Side-chain requirements for a nanobody against an ArsR family regulator

A protein surface that mixes nonpolar side chains with charged ones poses a problem of balance: a binder must cover the former while compensating the latter for the water they lose. The site studied here, on an ArsR family transcriptional regulator from Paracoccaceae, presented such a mixture across helices, strands and loops. All structures and binding effects described below were computed, and none was measured.

Target sequence: MDRDQTAPPRPGARFDPGGTSEAAMQAASFLKALAHEGRLEILCQLIDGERSVTELEERLQMPQSKVSQLLMRLRAERIVEARRDGRNVLYRIERPEIAEVIAVLRRSFCQV

Starting nanobody: EVQLVESGGGLVQAGGSLRLSCVASGIGANLFPMAWYRQPPGNERDWVATIYNDKTRYADSVKGRFTVSRDNAKNTLYLQMNSLEPEDTATYYCWDIIRDIWGQGTLVTVSS

Computed backbone of the complex, before any changes:
């Protein structure tokens, strides 16, 4: 059914015409989630593959608890997701457009 | 060094289908993330689709008609193009986003 297609009556002040919008709030939240060195390092490891916590610990030389905490924040922001592969939990970037952004950042700040 | 070679372009009538291939060569070639772009005659390159792992994103103009996929064993990216329209006429390029490497392109001409 078509409930969502015609949900124009969203009166909330968060979507007012004063220059703020749900899209702008989502973009700002995304940028805030990226504004952390550790989270960016994790994302750079995920742009060319899925990785377990153990792999991220090794590649980034970070303790498991720190990696898990950073992943928890990225997962809460829907930037990464976890996928079960047998007994392993593999992390990956959730959306291709996010991977595009991270790839540009990695290319711009890492020599190719 | 990584190189990308597109193939599969040609002349096709409107309503027809065509599958493009982009073969990556070179040690360490990883098709994550990859994109398809197209350049219509006399115009700038337009984004068509992006793939990261099993996640895909498409330009509105091709949603439902085009499907991007890959075969990791062959280091090959595919673009399946169905219900082709004359407006799809363009040189199609694959792009390795991390390395900023483009293929030479393959021409698709859709006649009415």
């Amino acid at each position: 059914m078509d409930r969502d297609q015609t949900a124009p009556p969203r009166p909330g002040a968060r979507f007012d015409p004063g220059g703020t919008s749900e899209a702008a709030m989502q973009a700002a939240s995304f940028l805030k989630a990226l504004a952390h060195e550790g989270r960016l390092e994790i994302l750079c490891q995920l742009i060319d593959g899925e990785r377990s916590v153990t792999e991220l610990e090794e590649r980034l030389q970070m303790p498991q608890s720190k990696v898990s905490q950073l992943l928890m924040r990225l997962r809460a922001e829907r930037i990464v997701e976890a996928r079960r592969d047998g007994r392993n939990v593999l992390y990956r970037i959730e959306r291709p457009e996010i991977a595009e952004v991270i790839a540009v950042l990695r290319r711009s700040f890492c020599q190719v | 060094e990584v190189q990308l070679v597109e193939s599969g372009g040609g002349l096709v009538q409107a309503g027809g289908s065509l599958r493009l291939s982009c073969v990556a060569s070179g040690i360490g070639a990883n098709l994550f993330p990859m994109a398809w772009y197209r350049q219509p005659p006399g115009n700038e390159r337009d984004w068509v689709a992006t793939i990261y792992n099993d996640k895909t994103r498409y330009a509105d103009s091709v949603k439902g008609r085009f499907t991007v996929s890959r075969d990791n064993a062959k280091n090959t990216l595919y673009l399946q193009m169905n219900s082709l329209e004359p407006e799809d006429t363009a040189t199609y390029y694959c792009w390795d986003i991390i390395r900023d490497i483009w293929g030479q392109g393959t021409l698709v001409t859709v006649s009415s």

Residues were numbered sequentially along each chain, without an antibody numbering scheme. Each variant was built on the best design so far, termed the parent sequence, and compared with it.

The mutation F32A removed a CDR1 ring that rested against target D48 and G49. The mutant looked like an improvement in predicted binding and became the parent sequence. Alanine only grazed target I47 and D48, suggesting that a bulky ring beside this acidic loop had cost more than it contributed.

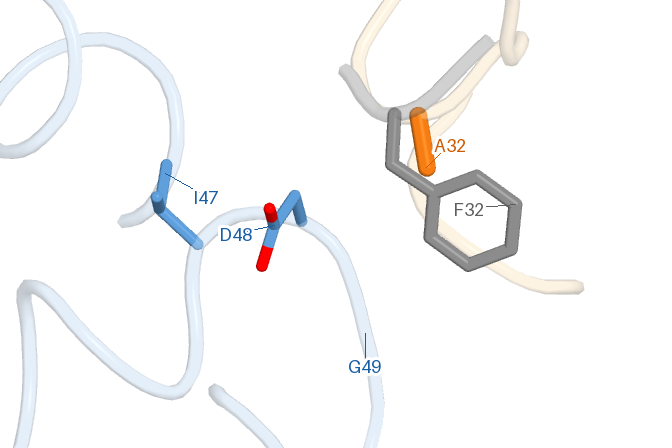
F32A beside target I47, D48 and G49, with the old side chain gray, the new one orange and target residues blue. Dashes in these pictures mark polar contacts in a single prediction; a bond that most other predictions lack is treated as absent in the text.

P33L replaced the adjacent proline, which lay against target I47. Next to the parent sequence, this variant was predicted to bind better, and it was kept. Leucine reached target A99 and E100, although binder I97 lost contact with target A103. The longer nonpolar side chain probably covered this helix more effectively.

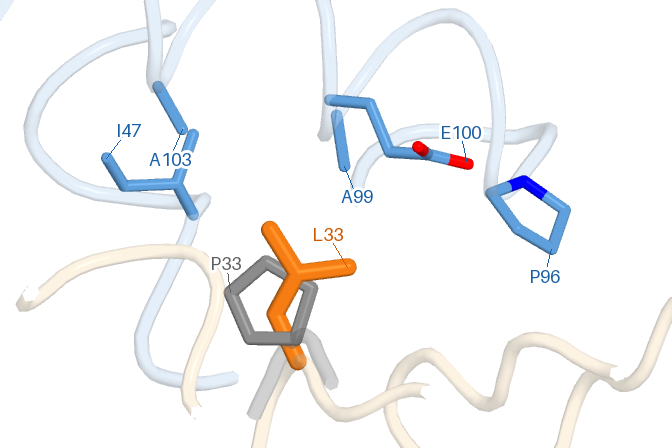
P33L with target I47, P96, A99, E100 and A103.

N53L, R57I and I97V were introduced together. In CDR2, N53 had brushed target G49, E50 and R92, and R57 had formed a salt bridge with target E97; in CDR3, I97 had touched target E100 and hydrogen-bonded through its backbone to target R107. The variant seemed to bind far more strongly in the model, and all three mutations were carried forward. In a shifted pose, L53 lay against target E50 and R92, I57 covered target P96 and E97, and V97 kept the backbone bond. Nonpolar packing on the proline and the carbon stems of charged residues may have outweighed the salt bridge, but no single mutation could be credited.

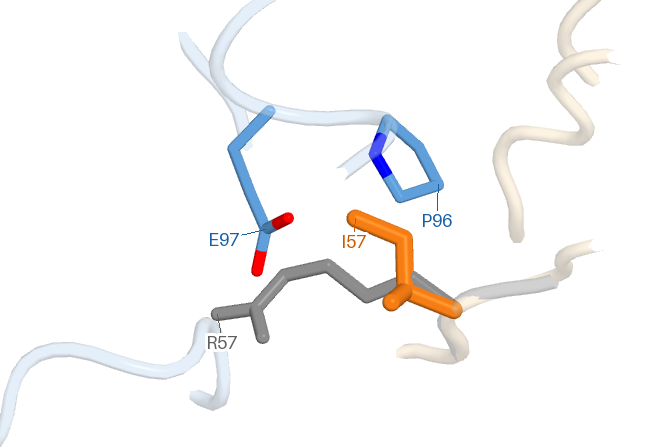
R57I near target P96 and E97, with the old binder laid onto the new pose.

The next variant combined N30K, Y52V and V97W. Binder N30 had skimmed target D48, and V97 had bonded to target R107. Binder Y52 had nestled among target I47, I93, P96 and A99, hydrogen-bonding to the backbone of L46 and I93. Predicted affinity worsened greatly, and the parent sequence stood. No reliable pose emerged, so neither the lost ring nor either of the other changes could be singled out.

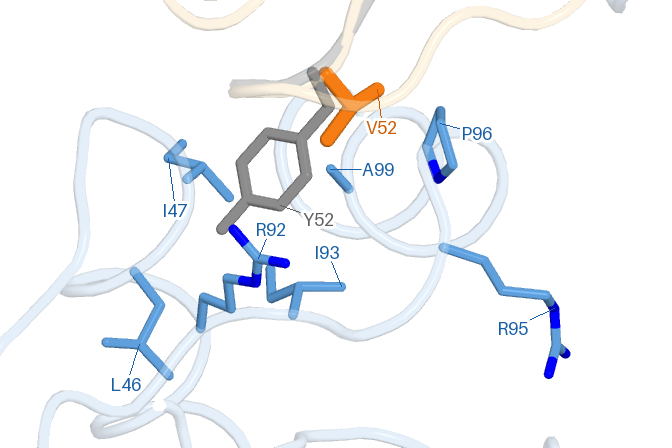
Y52V laid onto the earlier pose, near target L46, I47, I93, P96 and A99.

Y52I then changed the same tyrosine alone. This mutant looked like a large step backward in predicted binding and was discarded. It too could not be placed confidently on the target. Isoleucine is nonpolar but lacks the reach, flat ring and hydroxyl of tyrosine, so hydrophobicity alone was apparently insufficient here.

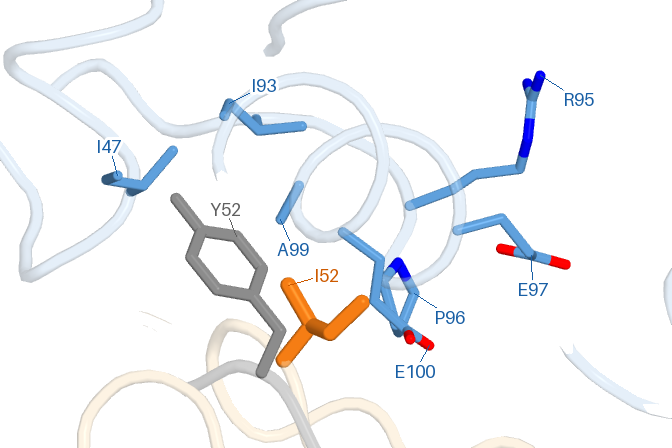
Y52I laid onto the earlier pose, near target I47, I93, P96 and A99.

L31I and I98A were paired. Binder L31 had no persistent target contact, whereas I98 leaned on target I47 and D48. The variant was predicted to bind better than the parent sequence and replaced it. I31 still had no steady partner, and A98 made only glancing contacts. However, binder N30 now settled against target D48, and binder R99 formed a salt bridge with that aspartate, while also approaching the like-charged target R106. The smaller residue at 98 may have let its neighbours close in, although its effect was not isolated.

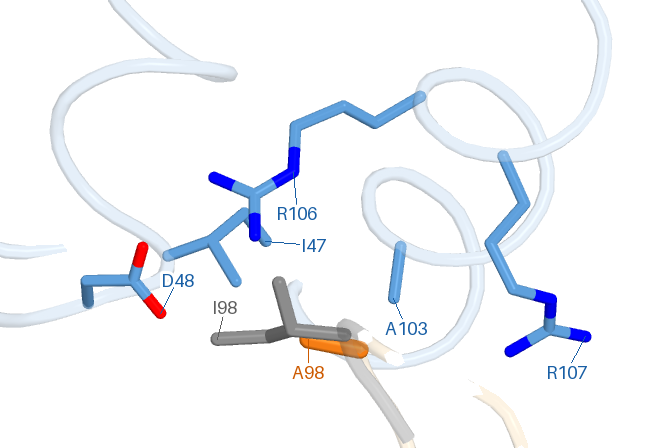
I98A with target I47, D48, A103, R106 and R107.

Y52L, D54E and K55E altered CDR2 together. Alongside the tyrosine's packing and backbone bonds, D54 had paired with target R92, while K55 had paired with target E81, bonded to the backbone of E94 and touched P96. The variant appeared to bind far less strongly in the model and was dropped. It had no dependable pose. Losing the tyrosine was a plausible cause, as was placing a negative charge near target E81.

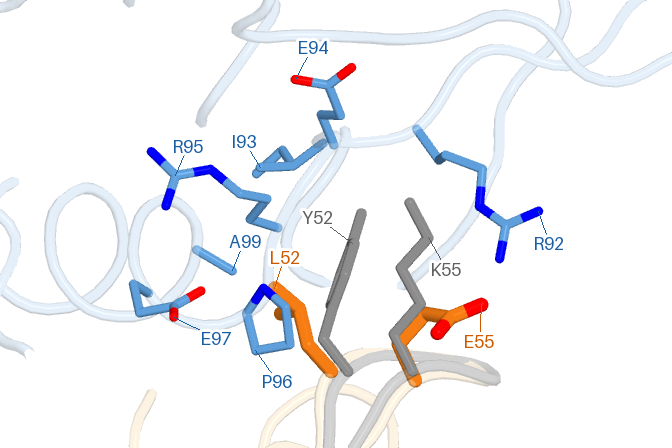
Y52L and K55E laid onto the earlier pose, near target R92, I93, E94 and P96.

A29S, Y52F and I57R changed an alanine without steady contacts, the same tyrosine, and the isoleucine covering target P96 and E97. Computed affinity fell sharply, and the parent sequence was retained. F52 kept most of the ring's packing but lost the bonds to target L46 and I93, while R57 gained a salt bridge with target E100. Binder N30 and L53 also let go of target D48 and E50, respectively. A need for the tyrosine hydroxyl would fit every substitution at 52, though the accompanying mutations left this unproven.

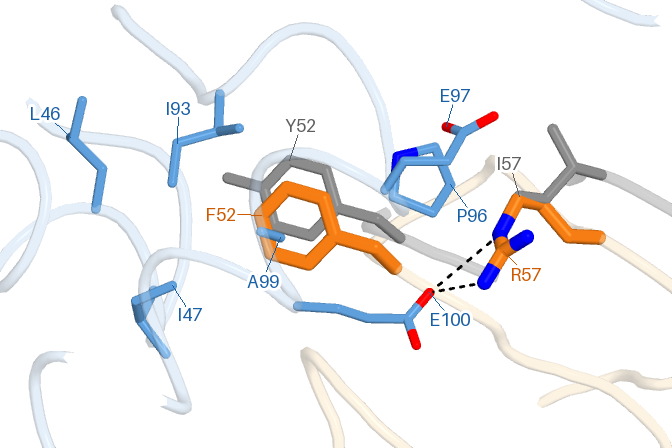
Y52F and I57R with target L46, I47, I93, P96, E97 and E100.

V97W was then made alone, at the residue whose backbone bonded to target R107. The prediction showed a large step backward, and the mutation was not kept. The pose shifted, leaving tryptophan with no lasting target contact. Since both isoleucine and valine had supported the bond, the indole was probably too bulky for that arrangement.

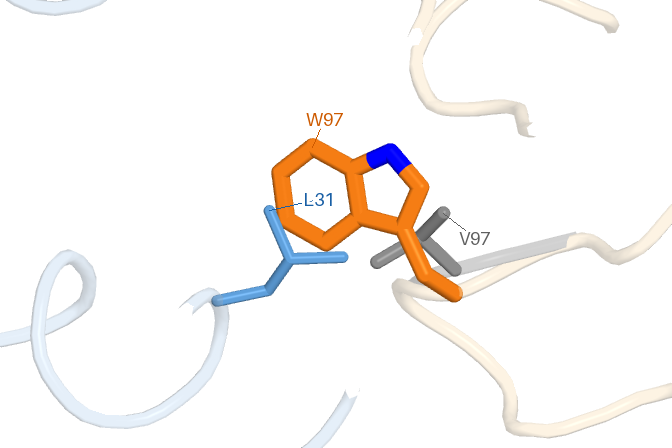
V97W with target L31, the old binder laid onto the new pose.

N30R and D100W replaced an asparagine that touched target D48 and bonded to its backbone, and an aspartate resting on target R107. Relative to the parent sequence, the variant was predicted to bind worse and was set aside. R30 preserved the D48 contacts but approached the like-charged target R51. W100 added contacts with target A7 and P8, and binder Y37 reached target P9, yet binder V97 lost its bond to R107. The extra packing seemingly failed to repay that loss and the possible repulsion.

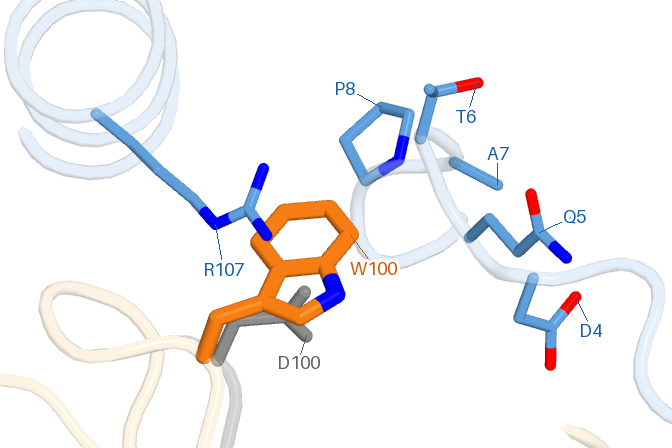
D100W with target R107 and the segment from D4 to P8.

K55I, I57N and W95F were tested jointly. K55 had engaged target E81, E94 and P96, I57 had covered target P96 and E97, and W95 had only brushed target R107. Modelled binding seemed weaker, so the parent sequence remained. I55 kept only the proline contact, N57 touched that proline and hydrogen-bonded to E97, and F95 had no steady partner. Loss of the lysine's salt bridge and backbone bond offered one explanation, though the three effects could not be separated.

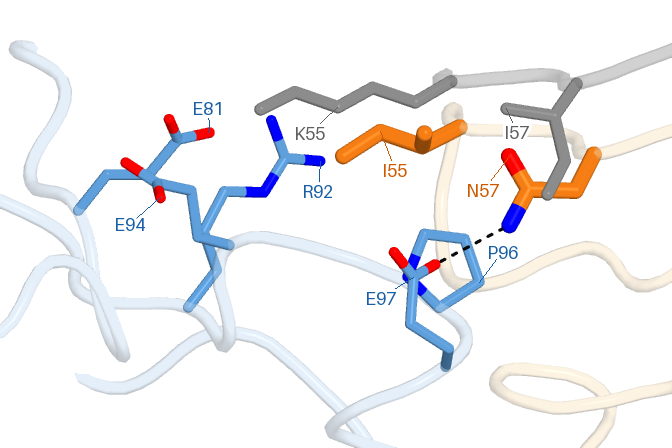
K55I and I57N with target E81, R92, E94, P96 and E97.

L53D and R99M exchanged the leucine lying on target E50 and R92 and the arginine paired with target D48. Predicted affinity worsened substantially, and neither was adopted. In a shifted pose, D53 formed a salt bridge with R92 but sat near the negative E50. M99 merely grazed target R107, and binder N30 no longer rested on D48. The new ion pair was probably offset by repulsion and by the lost contacts with D48.

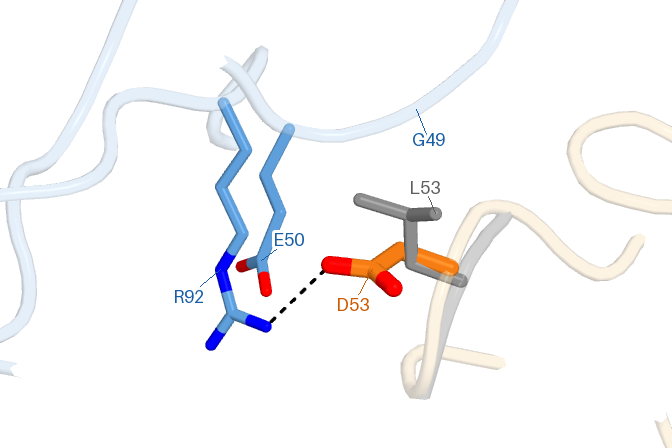
L53D with target G49, E50 and R92.

L53F changed only the leucine spanning target E50 and R92. Beside the parent sequence, this variant was expected to bind far worse, and it was rejected. Phenylalanine lay against target G49 and E50 and no longer covered R92. A flat ring may have fitted less well than a branched chain, although so modest a contact change hardly explained the size of the loss.

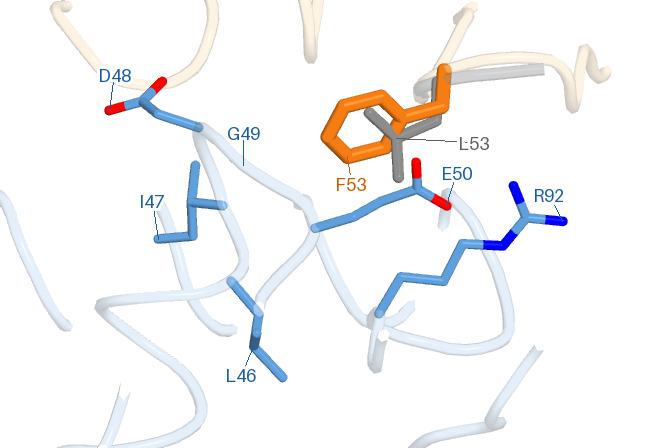
L53F with target R92 and the segment from L46 to E50.

D54E lengthened the acidic side chain paired with target R92. The variant seemed to bind about as strongly in the model, and the parent sequence was left unchanged. Glutamate preserved the salt bridge, suggesting that this position tolerated some extra length. It also pointed to Y52L or K55E as the likelier source of the earlier triple mutant's decline.

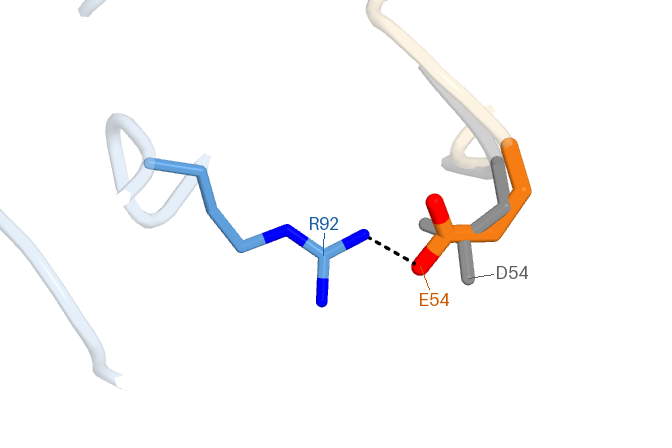
D54E with target R92.

T50N replaced a CDR2 threonine that both pressed against target E100 and hydrogen-bonded to it. Computed affinity dropped steeply, and threonine was retained. Asparagine kept a hydrogen bond but lost the packing, and a new bond from binder N30 to target D48 did not compensate. The compact, branched shape of threonine probably mattered alongside its polarity.

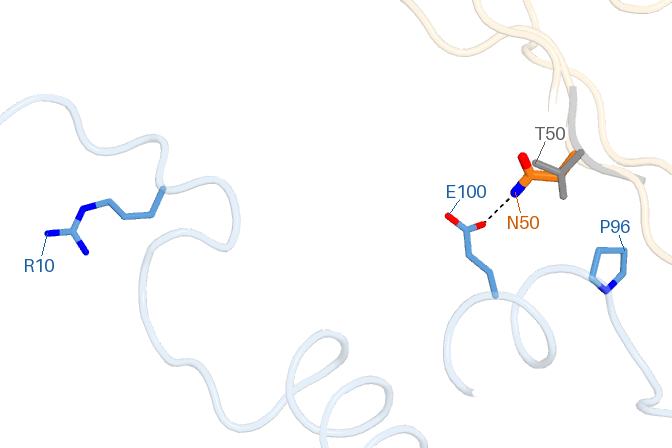
T50N with target R10, P96 and E100.

N30D and T50Y changed that threonine together with the asparagine bonded to the backbone of target D48. The mutant looked like a major setback in predicted binding and was not pursued. D30 lost the bond and brought its negative charge near D48, while Y50 touched target P8, R10 and E100 without hydrogen-bonding. Either could have contributed; neither replacement tried at 50 reproduced both of threonine's interactions.

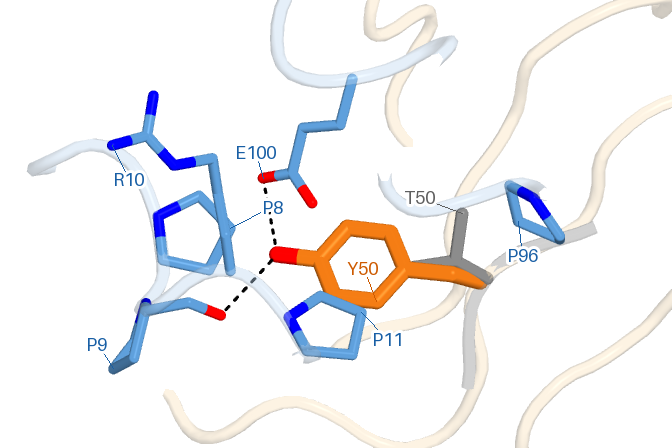
T50Y with target P8 to P11, P96 and E100.

L53P substituted proline for the leucine against target E50 and R92. Compared with the parent sequence, it was predicted to bind far worse and was discarded. No trustworthy pose was obtained. Proline restricts the backbone and lacks an amide hydrogen, so it may have distorted the loop carrying binder Y52 as well as removing leucine's packing.

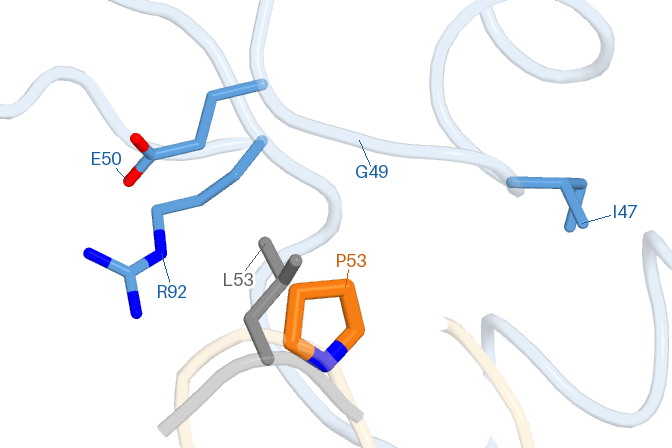
L53P laid onto the earlier pose, near target I47, G49, E50 and R92.

The best design overall therefore carried L31I, F32A, P33L, N53L, R57I, I97V and I98A. It was predicted to bind far better than the starting nanobody, with a confidently modelled interface.

Final sequence: EVQLVESGGGLVQAGGSLRLSCVASGIGANIALMAWYRQPPGNERDWVATIYLDKTIYADSVKGRFTVSRDNAKNTLYLQMNSLEPEDTATYYCWDVARDIWGQGTLVTVSS

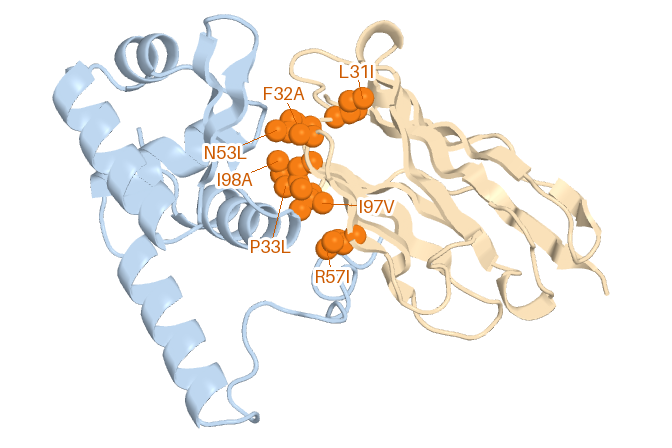
The final complex, with the target pale blue, the binder pale orange and side chains that differ from the start as orange spheres.

Taken together, the predictions favored an interface centred on CDR2. Tyrosine at binder position 52 combined packing among target I47, I93, P96 and A99 with hydrogen bonds to the target backbone, and every variant lacking it fared far worse. Around it, the favored residues were threonine at 50 against target E100, an acid at 54 for target R92, and lysine at 55 for target E81. Aliphatic side chains at 33, 53 and 57 supplied further packing, although the evidence for 55 and 57 came only from combined mutations.

In the flanking loops, the predictions favored small residues at binder positions 32 and 98, with N30 and R99 engaging target D48 and a modest side chain at 97 that preserved the backbone bond to target R107. They argued against aromatic bulk at 32, 50, 53 and 97, proline at 53, and new charges placed beside like charges on the target. An added salt bridge or extra packing did not improve predicted binding in variants that sacrificed these central contacts.